The target is a DJ-1/PfpI family protein from Campylobacterales.

Target sequence: MARVCVPLAKGFEEIEAVSLIDVMRRGGIDVVVAGVNEELVTGANGITLKADTDIKYVIADDLDMIVLPGGWDGTYALAENPTVQQLLKEMQAKEKIVGAICAAP

Starting nanobody, numbered sequentially along its chain: QVQLQESGGGLVQPGGSLRLSCAASGSVSSIYDYGWYRQAPGKQRELVAAINADGDTYYADSVKGRFTISRDNAKNTVYLQMNSLKPEDTAVYYCTALDLEVLELYWGQGTQVTVSS

Modelled complex:
Amino acid sequence: MARVCVPLAKGFEEIEAVSLIDVMRRGGIDVVVAGVNEELVTGANGITLKADTDIKYVIADDLDMIVLPGGWDGTYALAENPTVQQLLKEMQAKEKIVGAICAAP
Amino acid sequence: QVQLQESGGGLVQPGGSLRLSCAASGSVSSIYDYGWYRQAPGKQRELVAAINADGDTYYADSVKGRFTISRDNAKNTVYLQMNSLKPEDTAVYYCTALDLEVLELYWGQGTQVTVSS
């Protein structure tokens, strides 16, 4: 079973994030929603999601893919975060899939 | 590697204007977003403005209507026009470039903007 991480930071794009999570789970994919230092993550349009875990507990060996939702504030928060950056570098070094939804609406 | 060089900072009176420029060089083909951050003494860095390859823009609420970001793709240069400057705009301004393929944020060295009588 494929396992995919969807990291969420404050300001994430809710339509993109929820669509990714829902569609992948309907397809039988094990989706882990990981918050960036927050359990309850509020998106760009005021919708709050409860994450499954914190990004600090996510390790690249457990994943097949990491998918980044959009949102101006959310994307830049992920880009600034050292833990997210370390995970992305490990995914790339292990030749695992890194995907991104367009950052700018 | 991407290198970013800012220019245009300085001292300006309240209500004045400044235009910051940032020249990007190096491996720029994968850069999708350019942006400007600022950091005032004792405060966290904040994203002030960003512009993507399609020309869509983002502004922080504190600068919306006063600041304008633009880019010149032929010169790999991004600009920040700052109008109606206030003392609270005083900060070091950093140019940034975002490589969307790996979500890596490159930083310039920063340029000081001081808004004071």

All structures and effects described here are computed predictions, not measurements.

## Mutant 1: positions 33 and 102

The starting nanobody, the first template, receives two swaps: aspartate 33 to serine in CDR1 and valine 102 to isoleucine in CDR3. Asp33 packs against and hydrogen-bonds to target Tyr76, while Val102 rests on target Gln92. Predicted affinity is essentially unchanged, and the template stays. Ser33 keeps the bond and packs on target Trp72, but Ile102 only grazes Gln92, and binder Leu103 loses its backbone hydrogen bond to target Gln85. Gains and losses may cancel.

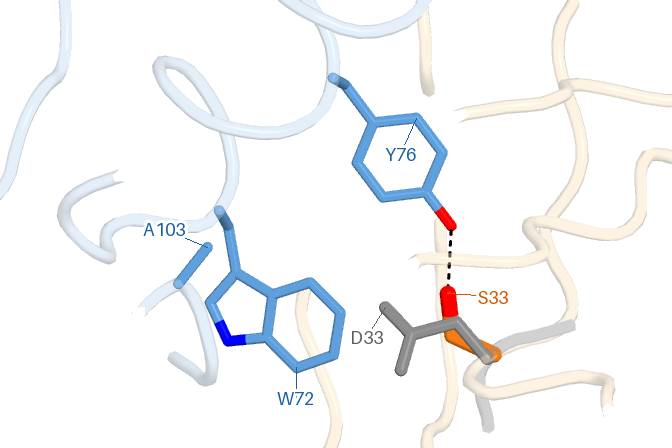
Aspartate 33 to serine near target Trp72, Tyr76 and Ala103, with the old side chain gray, the new one orange and the target blue. These views use one predicted model apiece and draw its polar contacts as dashes; the description keeps to bonds found in a majority of the models.

## Mutant 2: positions 33 and 100

Aspartate 33 to valine is paired with leucine 100 to phenylalanine, at a CDR3 position without lasting target contact. The pair is predicted to impair binding severely, and no reliable complex emerges. Valine cannot reproduce the side-chain hydrogen bond to target Tyr76, which may contribute.

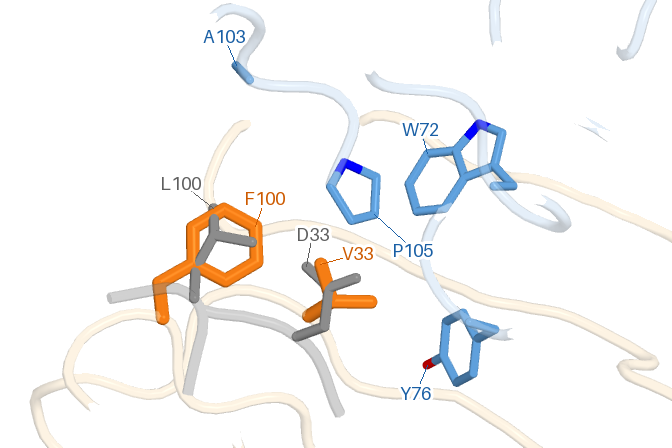
Aspartate 33 to valine and leucine 100 to phenylalanine, with target Trp72 and Tyr76.

## Mutant 3: positions 33 and 103

Aspartate 33 to glutamate lengthens the partner of target Tyr76. Leucine 103 to isoleucine reshapes a CDR3 side chain lodged among target Leu68, Leu78, Ala79 and Leu88. Predicted affinity is much lower, and the docking is uncertain. Branching next to the backbone may fit this hydrophobic patch poorly, although the swaps cannot be separated.

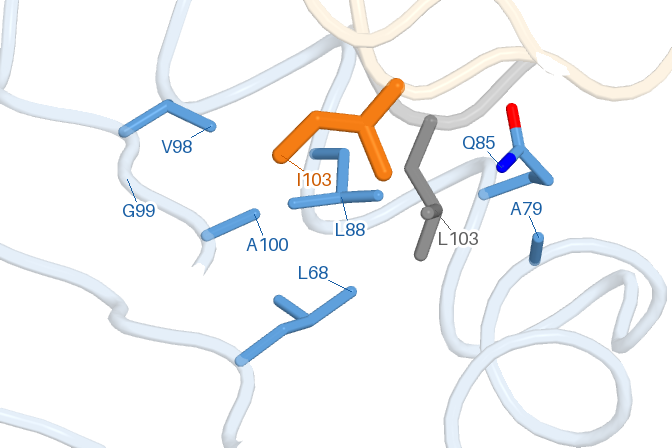
Leucine 103 to isoleucine among target Leu68, Ala79, Gln85 and Leu88.

## Mutant 4: positions 50 and 56

Both swaps lie in CDR2: alanine 50 to serine and aspartate 56 to asparagine. Ala50 sits against target Trp72 and Tyr76, whereas Asp56 merely brushes target Trp72 and Pro105. These modest changes are predicted to impair binding greatly, leaving no dependable pose. A hydroxyl may be costly to bury between two aromatic rings.

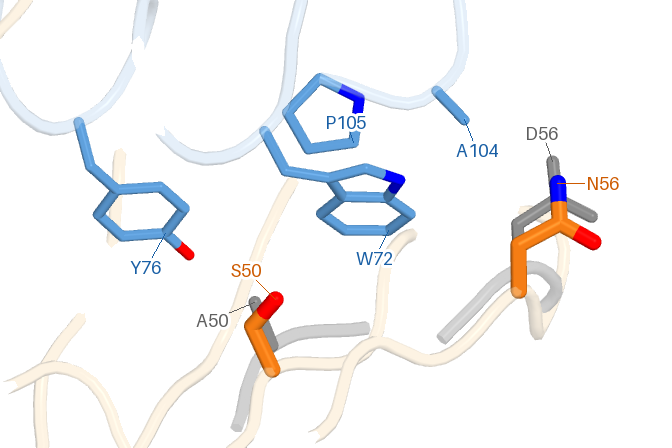
Alanine 50 to serine and aspartate 56 to asparagine, with target Trp72, Tyr76 and Pro105.

## Mutant 5: positions 50 and 58

Alanine 50 to isoleucine accompanies tyrosine 58 to phenylalanine. Tyr58, also in CDR2, packs on target Trp72 and hydrogen-bonds to target Asp73. Predicted affinity is far lower, and the binder cannot be placed with confidence. Isoleucine may crowd the rings that Ala50 touches, while phenylalanine lacks the hydroxyl for Asp73.

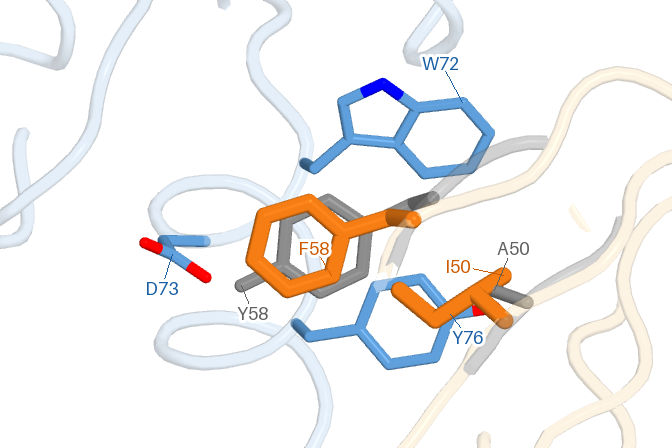
Alanine 50 to isoleucine and tyrosine 58 to phenylalanine, with target Trp72, Asp73 and Tyr76.

## Mutant 6: positions 33 and 50

Aspartate 33 to phenylalanine and alanine 50 to valine enlarge two residues that touch target Tyr76. The combination is predicted to impair binding heavily. No trustworthy pose remains, plausibly because bulk is added around Tyr76 while a hydrogen-bonding group is removed.

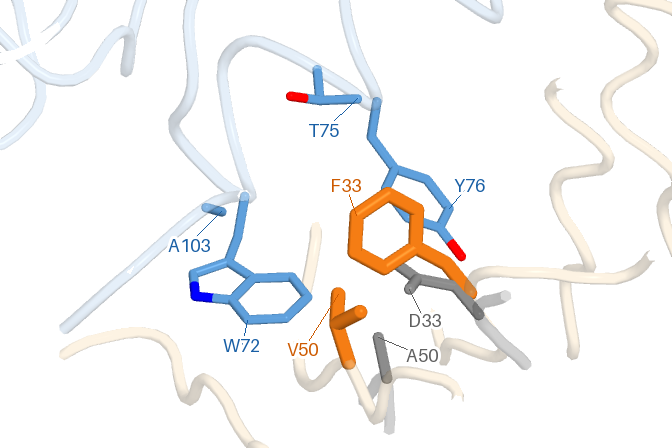
Aspartate 33 to phenylalanine and alanine 50 to valine, with target Trp72, Thr75 and Tyr76.

## Mutant 7: positions 32 and 34

In CDR1, tyrosine 32 to glutamate alters a residue with no persistent contact, and tyrosine 34 to phenylalanine one that skims target Tyr76. Predicted affinity holds about level, so the template is retained. Both positions remain peripheral, which probably explains the tolerance, though binder Asp33 stops packing on Tyr76.

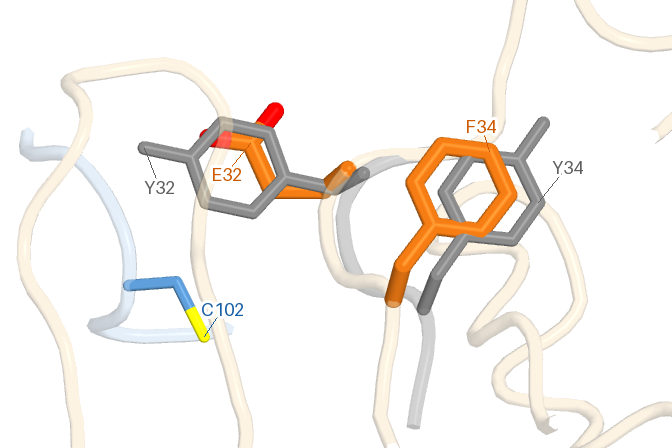
Tyrosine 32 to glutamate and tyrosine 34 to phenylalanine, with target Cys102.

## Mutant 8: positions 52 and 58

Asparagine 52 to serine and tyrosine 58 to aspartate shorten two CDR2 residues that lie against target Trp72. Predicted affinity is lower, with no convincing pose. Shorter side chains presumably cover less of the tryptophan, and Asp58 may be repelled by target Asp73.

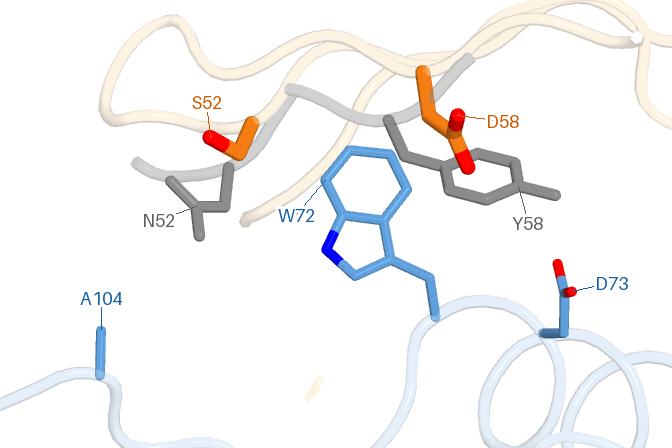
Tyrosine 58 to aspartate and asparagine 52 to serine, with target Trp72, Asp73 and Ala104.

## Mutant 9: positions 58 and 99

Tyrosine 58 to methionine replaces the ring that meets target Trp72 and Asp73. Aspartate 99 to arginine reverses a CDR3 charge with no steady target partner. Together they are predicted to improve binding, and this mutant becomes the template. Met58 packs on Trp72 without bonding to Asp73, Arg99 finds no stable contact, and binder Asp33 loses its packing on target Tyr76. These contacts do not explain the gain.

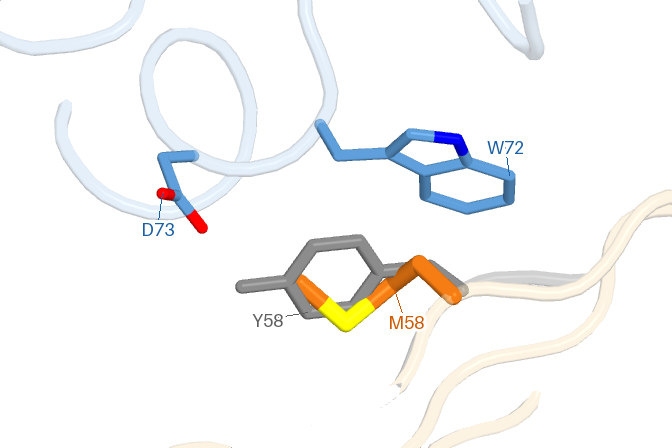
Tyrosine 58 to methionine beside target Trp72 and Asp73.

## Mutant 10: positions 103 and 105

The CDR3 swaps are leucine 103 to tyrosine and leucine 105 to serine. Leu103 contacts target Leu68, Leu78 and Ala79, and Leu105 covers target Tyr76 and Ala79. Predicted affinity is drastically lower, and the pose is unresolved. Tyrosine may be too large for the hydrophobic patch, and serine too small and polar to cover its neighboring surface.

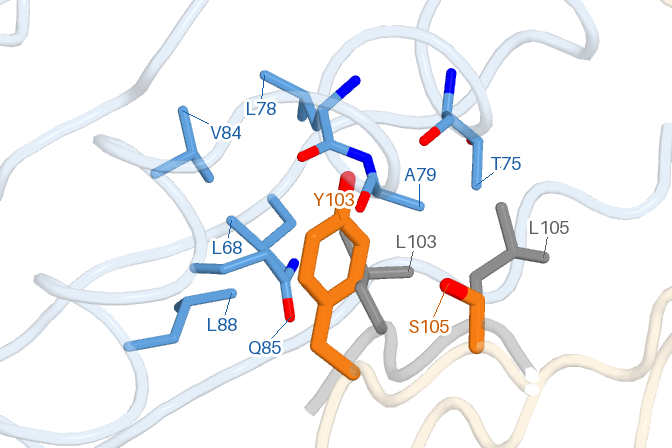
Leucine 103 to tyrosine and leucine 105 to serine, overlaid on the template's pose near target Leu68, Leu78, Ala79 and Leu88.

## Mutant 11: positions 50 and 57

Alanine 50 to methionine, against target Trp72 and Tyr76, comes with threonine 57 to tryptophan, at a CDR2 position that just reaches Trp72. The swaps are predicted to impair binding sharply, and no credible complex forms. Position 50 again seems short of room, although the new tryptophan could also be responsible.

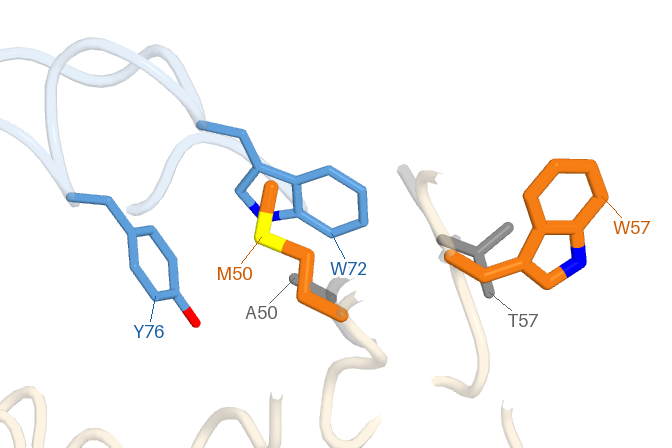
Alanine 50 to methionine and threonine 57 to tryptophan, with target Trp72 and Tyr76.

## Mutant 12: positions 32 and 58

This mutant carries tyrosine 32 to serine and methionine 58 to leucine. In the current template, Tyr32 leans on target Cys102 and Met58 on target Trp72. Predicted affinity is lower. Leu58 still packs on Trp72, but Ser32 makes no lasting contact and binder Leu105 leaves target Tyr76, so reduced packing is a possible cause.

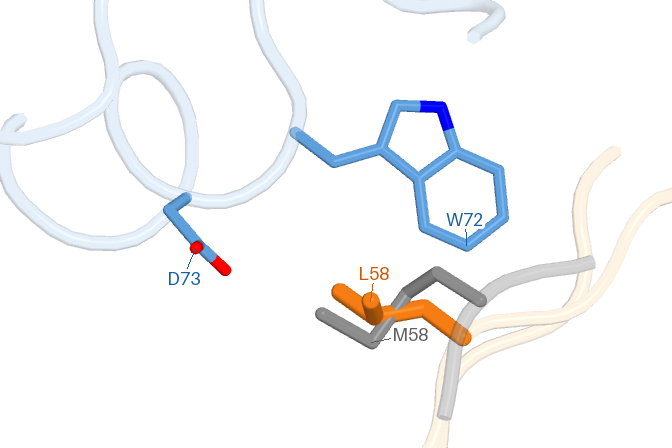
Methionine 58 to leucine beside target Trp72 and Asp73.

## Mutant 13: positions 33 and 57

Aspartate 33 to glutamate returns, now with threonine 57 to isoleucine. Asp33 hydrogen-bonds to target Tyr76, and Thr57 lightly touches target Trp72. Predicted affinity is much lower. Yet Glu33 keeps the bond and packs on both rings, while Ile57 stays marginal, so the contacts leave the loss unexplained.

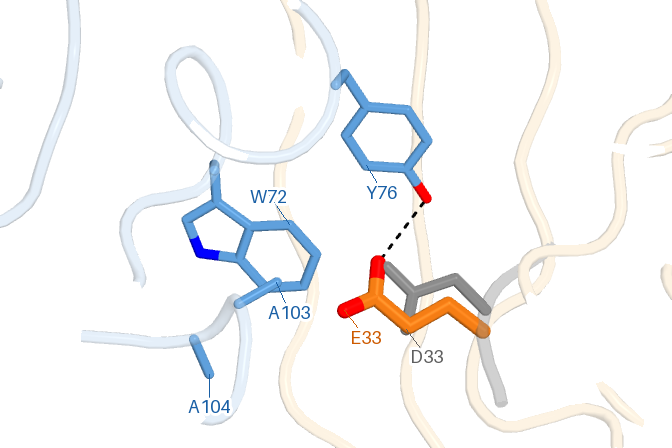
Aspartate 33 to glutamate, with target Trp72, Tyr76, Ala103 and Ala104.

## Mutant 14: positions 32 and 52

Tyrosine 32 to isoleucine and asparagine 52 to methionine change residues that pack on target Cys102 and Trp72, respectively. The result is predicted to impair binding. Ile32 loses the contact, whereas Met52 retains Trp72 and also reaches target Ala104. That extra contact evidently does not compensate, and position 52 may prefer a compact polar amide.

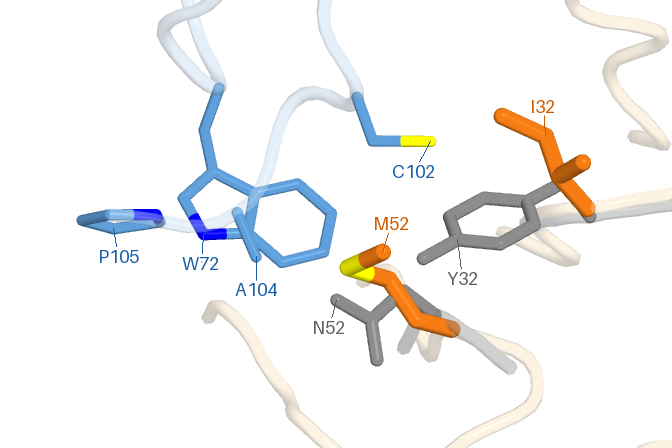
Asparagine 52 to methionine and tyrosine 32 to isoleucine, with target Trp72, Cys102 and Ala104.

## Mutant 15: positions 58 and 102

Methionine 58 to histidine, on target Trp72, is combined with valine 102 to isoleucine. Val102 at present only grazes target Gln85, Leu88 and Gln92. Predicted affinity is higher, and both swaps enter the template. His58 packs on Trp72 and restores the hydrogen bond to target Asp73, while Ile102 settles against target Gln92 and Val98. Either may contribute, though Ile102 made no such packing in mutant 1, so its fit seems to depend on context.

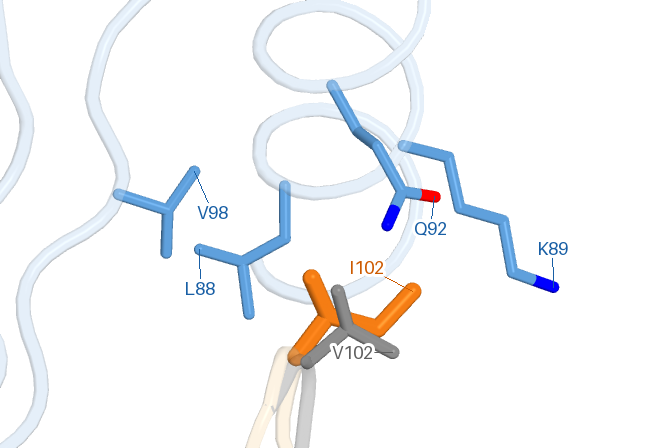
Valine 102 to isoleucine, with target Leu88, Lys89, Gln92 and Val98.

## Mutant 16: positions 58 and 105

Histidine 58 to arginine alters the partner of target Trp72 and Asp73, and leucine 105 to tryptophan that of target Tyr76 and Ala79. A large drop in affinity is predicted, without a well-defined pose. Although arginine could in principle pair with Asp73, either new side chain may be too large for its site.

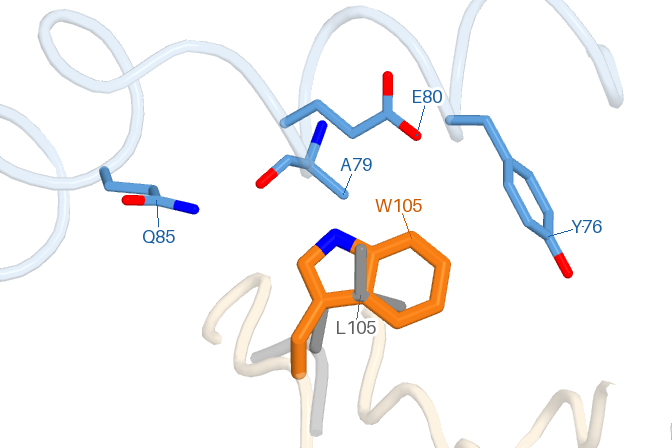
Leucine 105 to tryptophan, with target Tyr76, Ala79, Glu80 and Gln85.

## Mutant 17: positions 51 and 52

Isoleucine 51 to tyrosine and asparagine 52 to phenylalanine place two rings in CDR2, where Ile51 brushes target Trp72 and Asn52 packs on it. This is predicted to impair binding markedly. Phe52 and framework Leu47 pack on Trp72, but Tyr51 has no steady contact. The binder's Asp33 and His58 lose their hydrogen bonds and its Ile102 leaves target Gln92, suggesting that the added bulk shifts the whole interface.

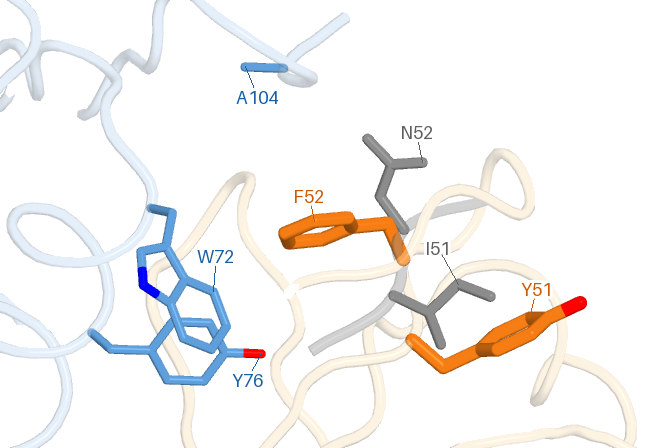
Asparagine 52 to phenylalanine and isoleucine 51 to tyrosine, with target Trp72, Tyr76 and Ala104.

## Mutant 18: positions 32 and 33

Tyrosine 32 to aspartate is joined by aspartate 33 to glutamate. Tyr32 now lacks a stable contact, while Asp33 packs on and hydrogen-bonds to target Tyr76. Predicted affinity is higher, making this the template. Asp32 stays free, Glu33 keeps only the bond, and binder Leu105 gains packing on target Glu80, which may help. Since Glu33 also appears in mutants 3 and 13, its value probably depends on the accompanying residues.

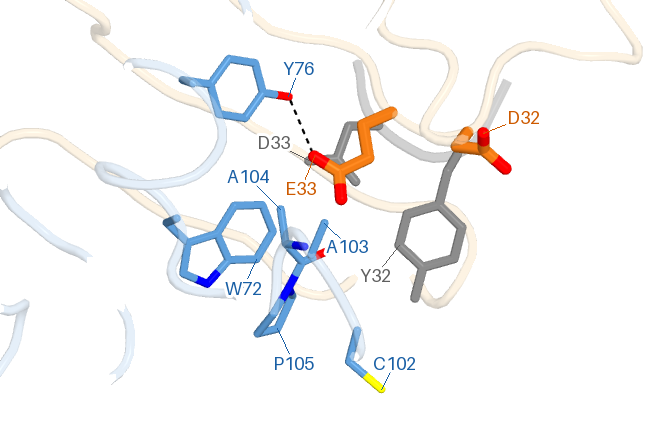
Aspartate 33 to glutamate and tyrosine 32 to aspartate, with target Trp72, Tyr76 and Cys102.

## Mutant 19: positions 34 and 58

Tyrosine 34 to phenylalanine, at the fringe of target Tyr76, is paired with histidine 58 to lysine, against target Trp72 and Asp73. Predicted affinity is far lower. Lys58 packs on Trp72 and forms a salt bridge with Asp73, but binder Asn52 loses Trp72. Phe34 remains peripheral and was tolerated in mutant 7, so lysine is the likelier cause, perhaps by disturbing the packing around the tryptophan.

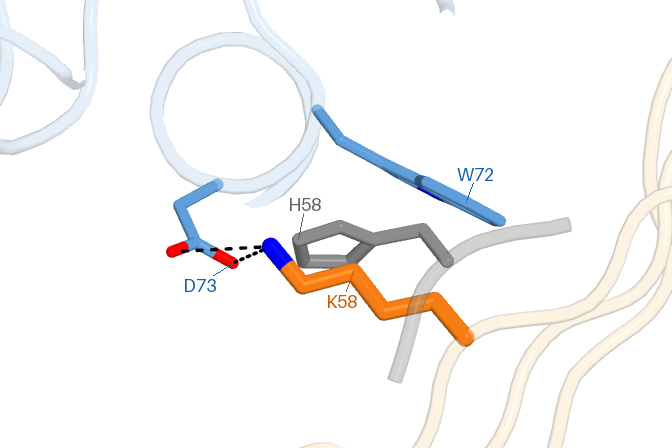
Histidine 58 to lysine beside target Trp72 and Asp73.

## The resulting design

Mutant 18 is the best overall, with a confidently modelled interface and much higher predicted affinity than the start. It carries Asp32, Glu33, His58, Arg99 and Ile102.

Final sequence: QVQLQESGGGLVQPGGSLRLSCAASGSVSSIDEYGWYRQAPGKQRELVAAINADGDTHYADSVKGRFTISRDNAKNTVYLQMNSLKPEDTAVYYCTALRLEILELYWGQGTQVTVSS

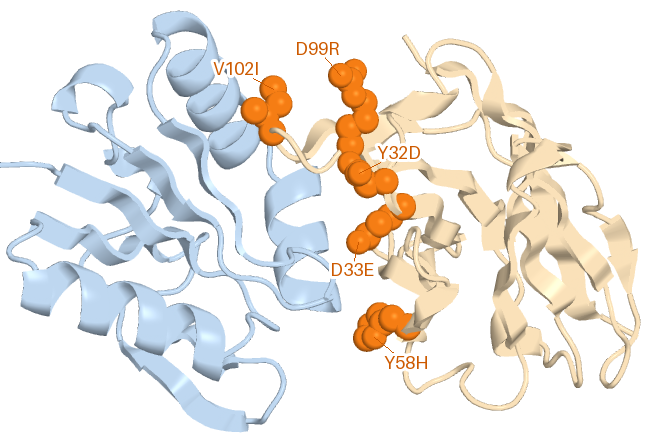
The final complex, with the target pale blue, the binder pale orange and the side chains that differ from the start as orange spheres.

The predictions favor a binder fitted closely around target Trp72 and Tyr76. On the binder, this means a small alanine at 50, asparagine at 52, leucines at 47, 98 and 105, and a hydrogen-bonding residue at 33. Histidine at 58 both packs on Trp72 and bonds to target Asp73, while framework Tyr37 packs on Tyr76 and bonds to target Glu80. Binder Leu103 fills the patch of target Leu68, Leu78, Ala79 and Leu88, its backbone bonding to target Gln85, and binder Ile102 extends the packing to target Gln92 and Val98.

Because every swap is tested in a pair, individual preferences remain inferences. With that caveat, the predictions disfavor replacing the binder's Ala50, Asn52, Leu103 or Leu105, adding bulk to CDR2, and placing hydrophobic residues at 33 or aspartate, lysine or arginine at 58.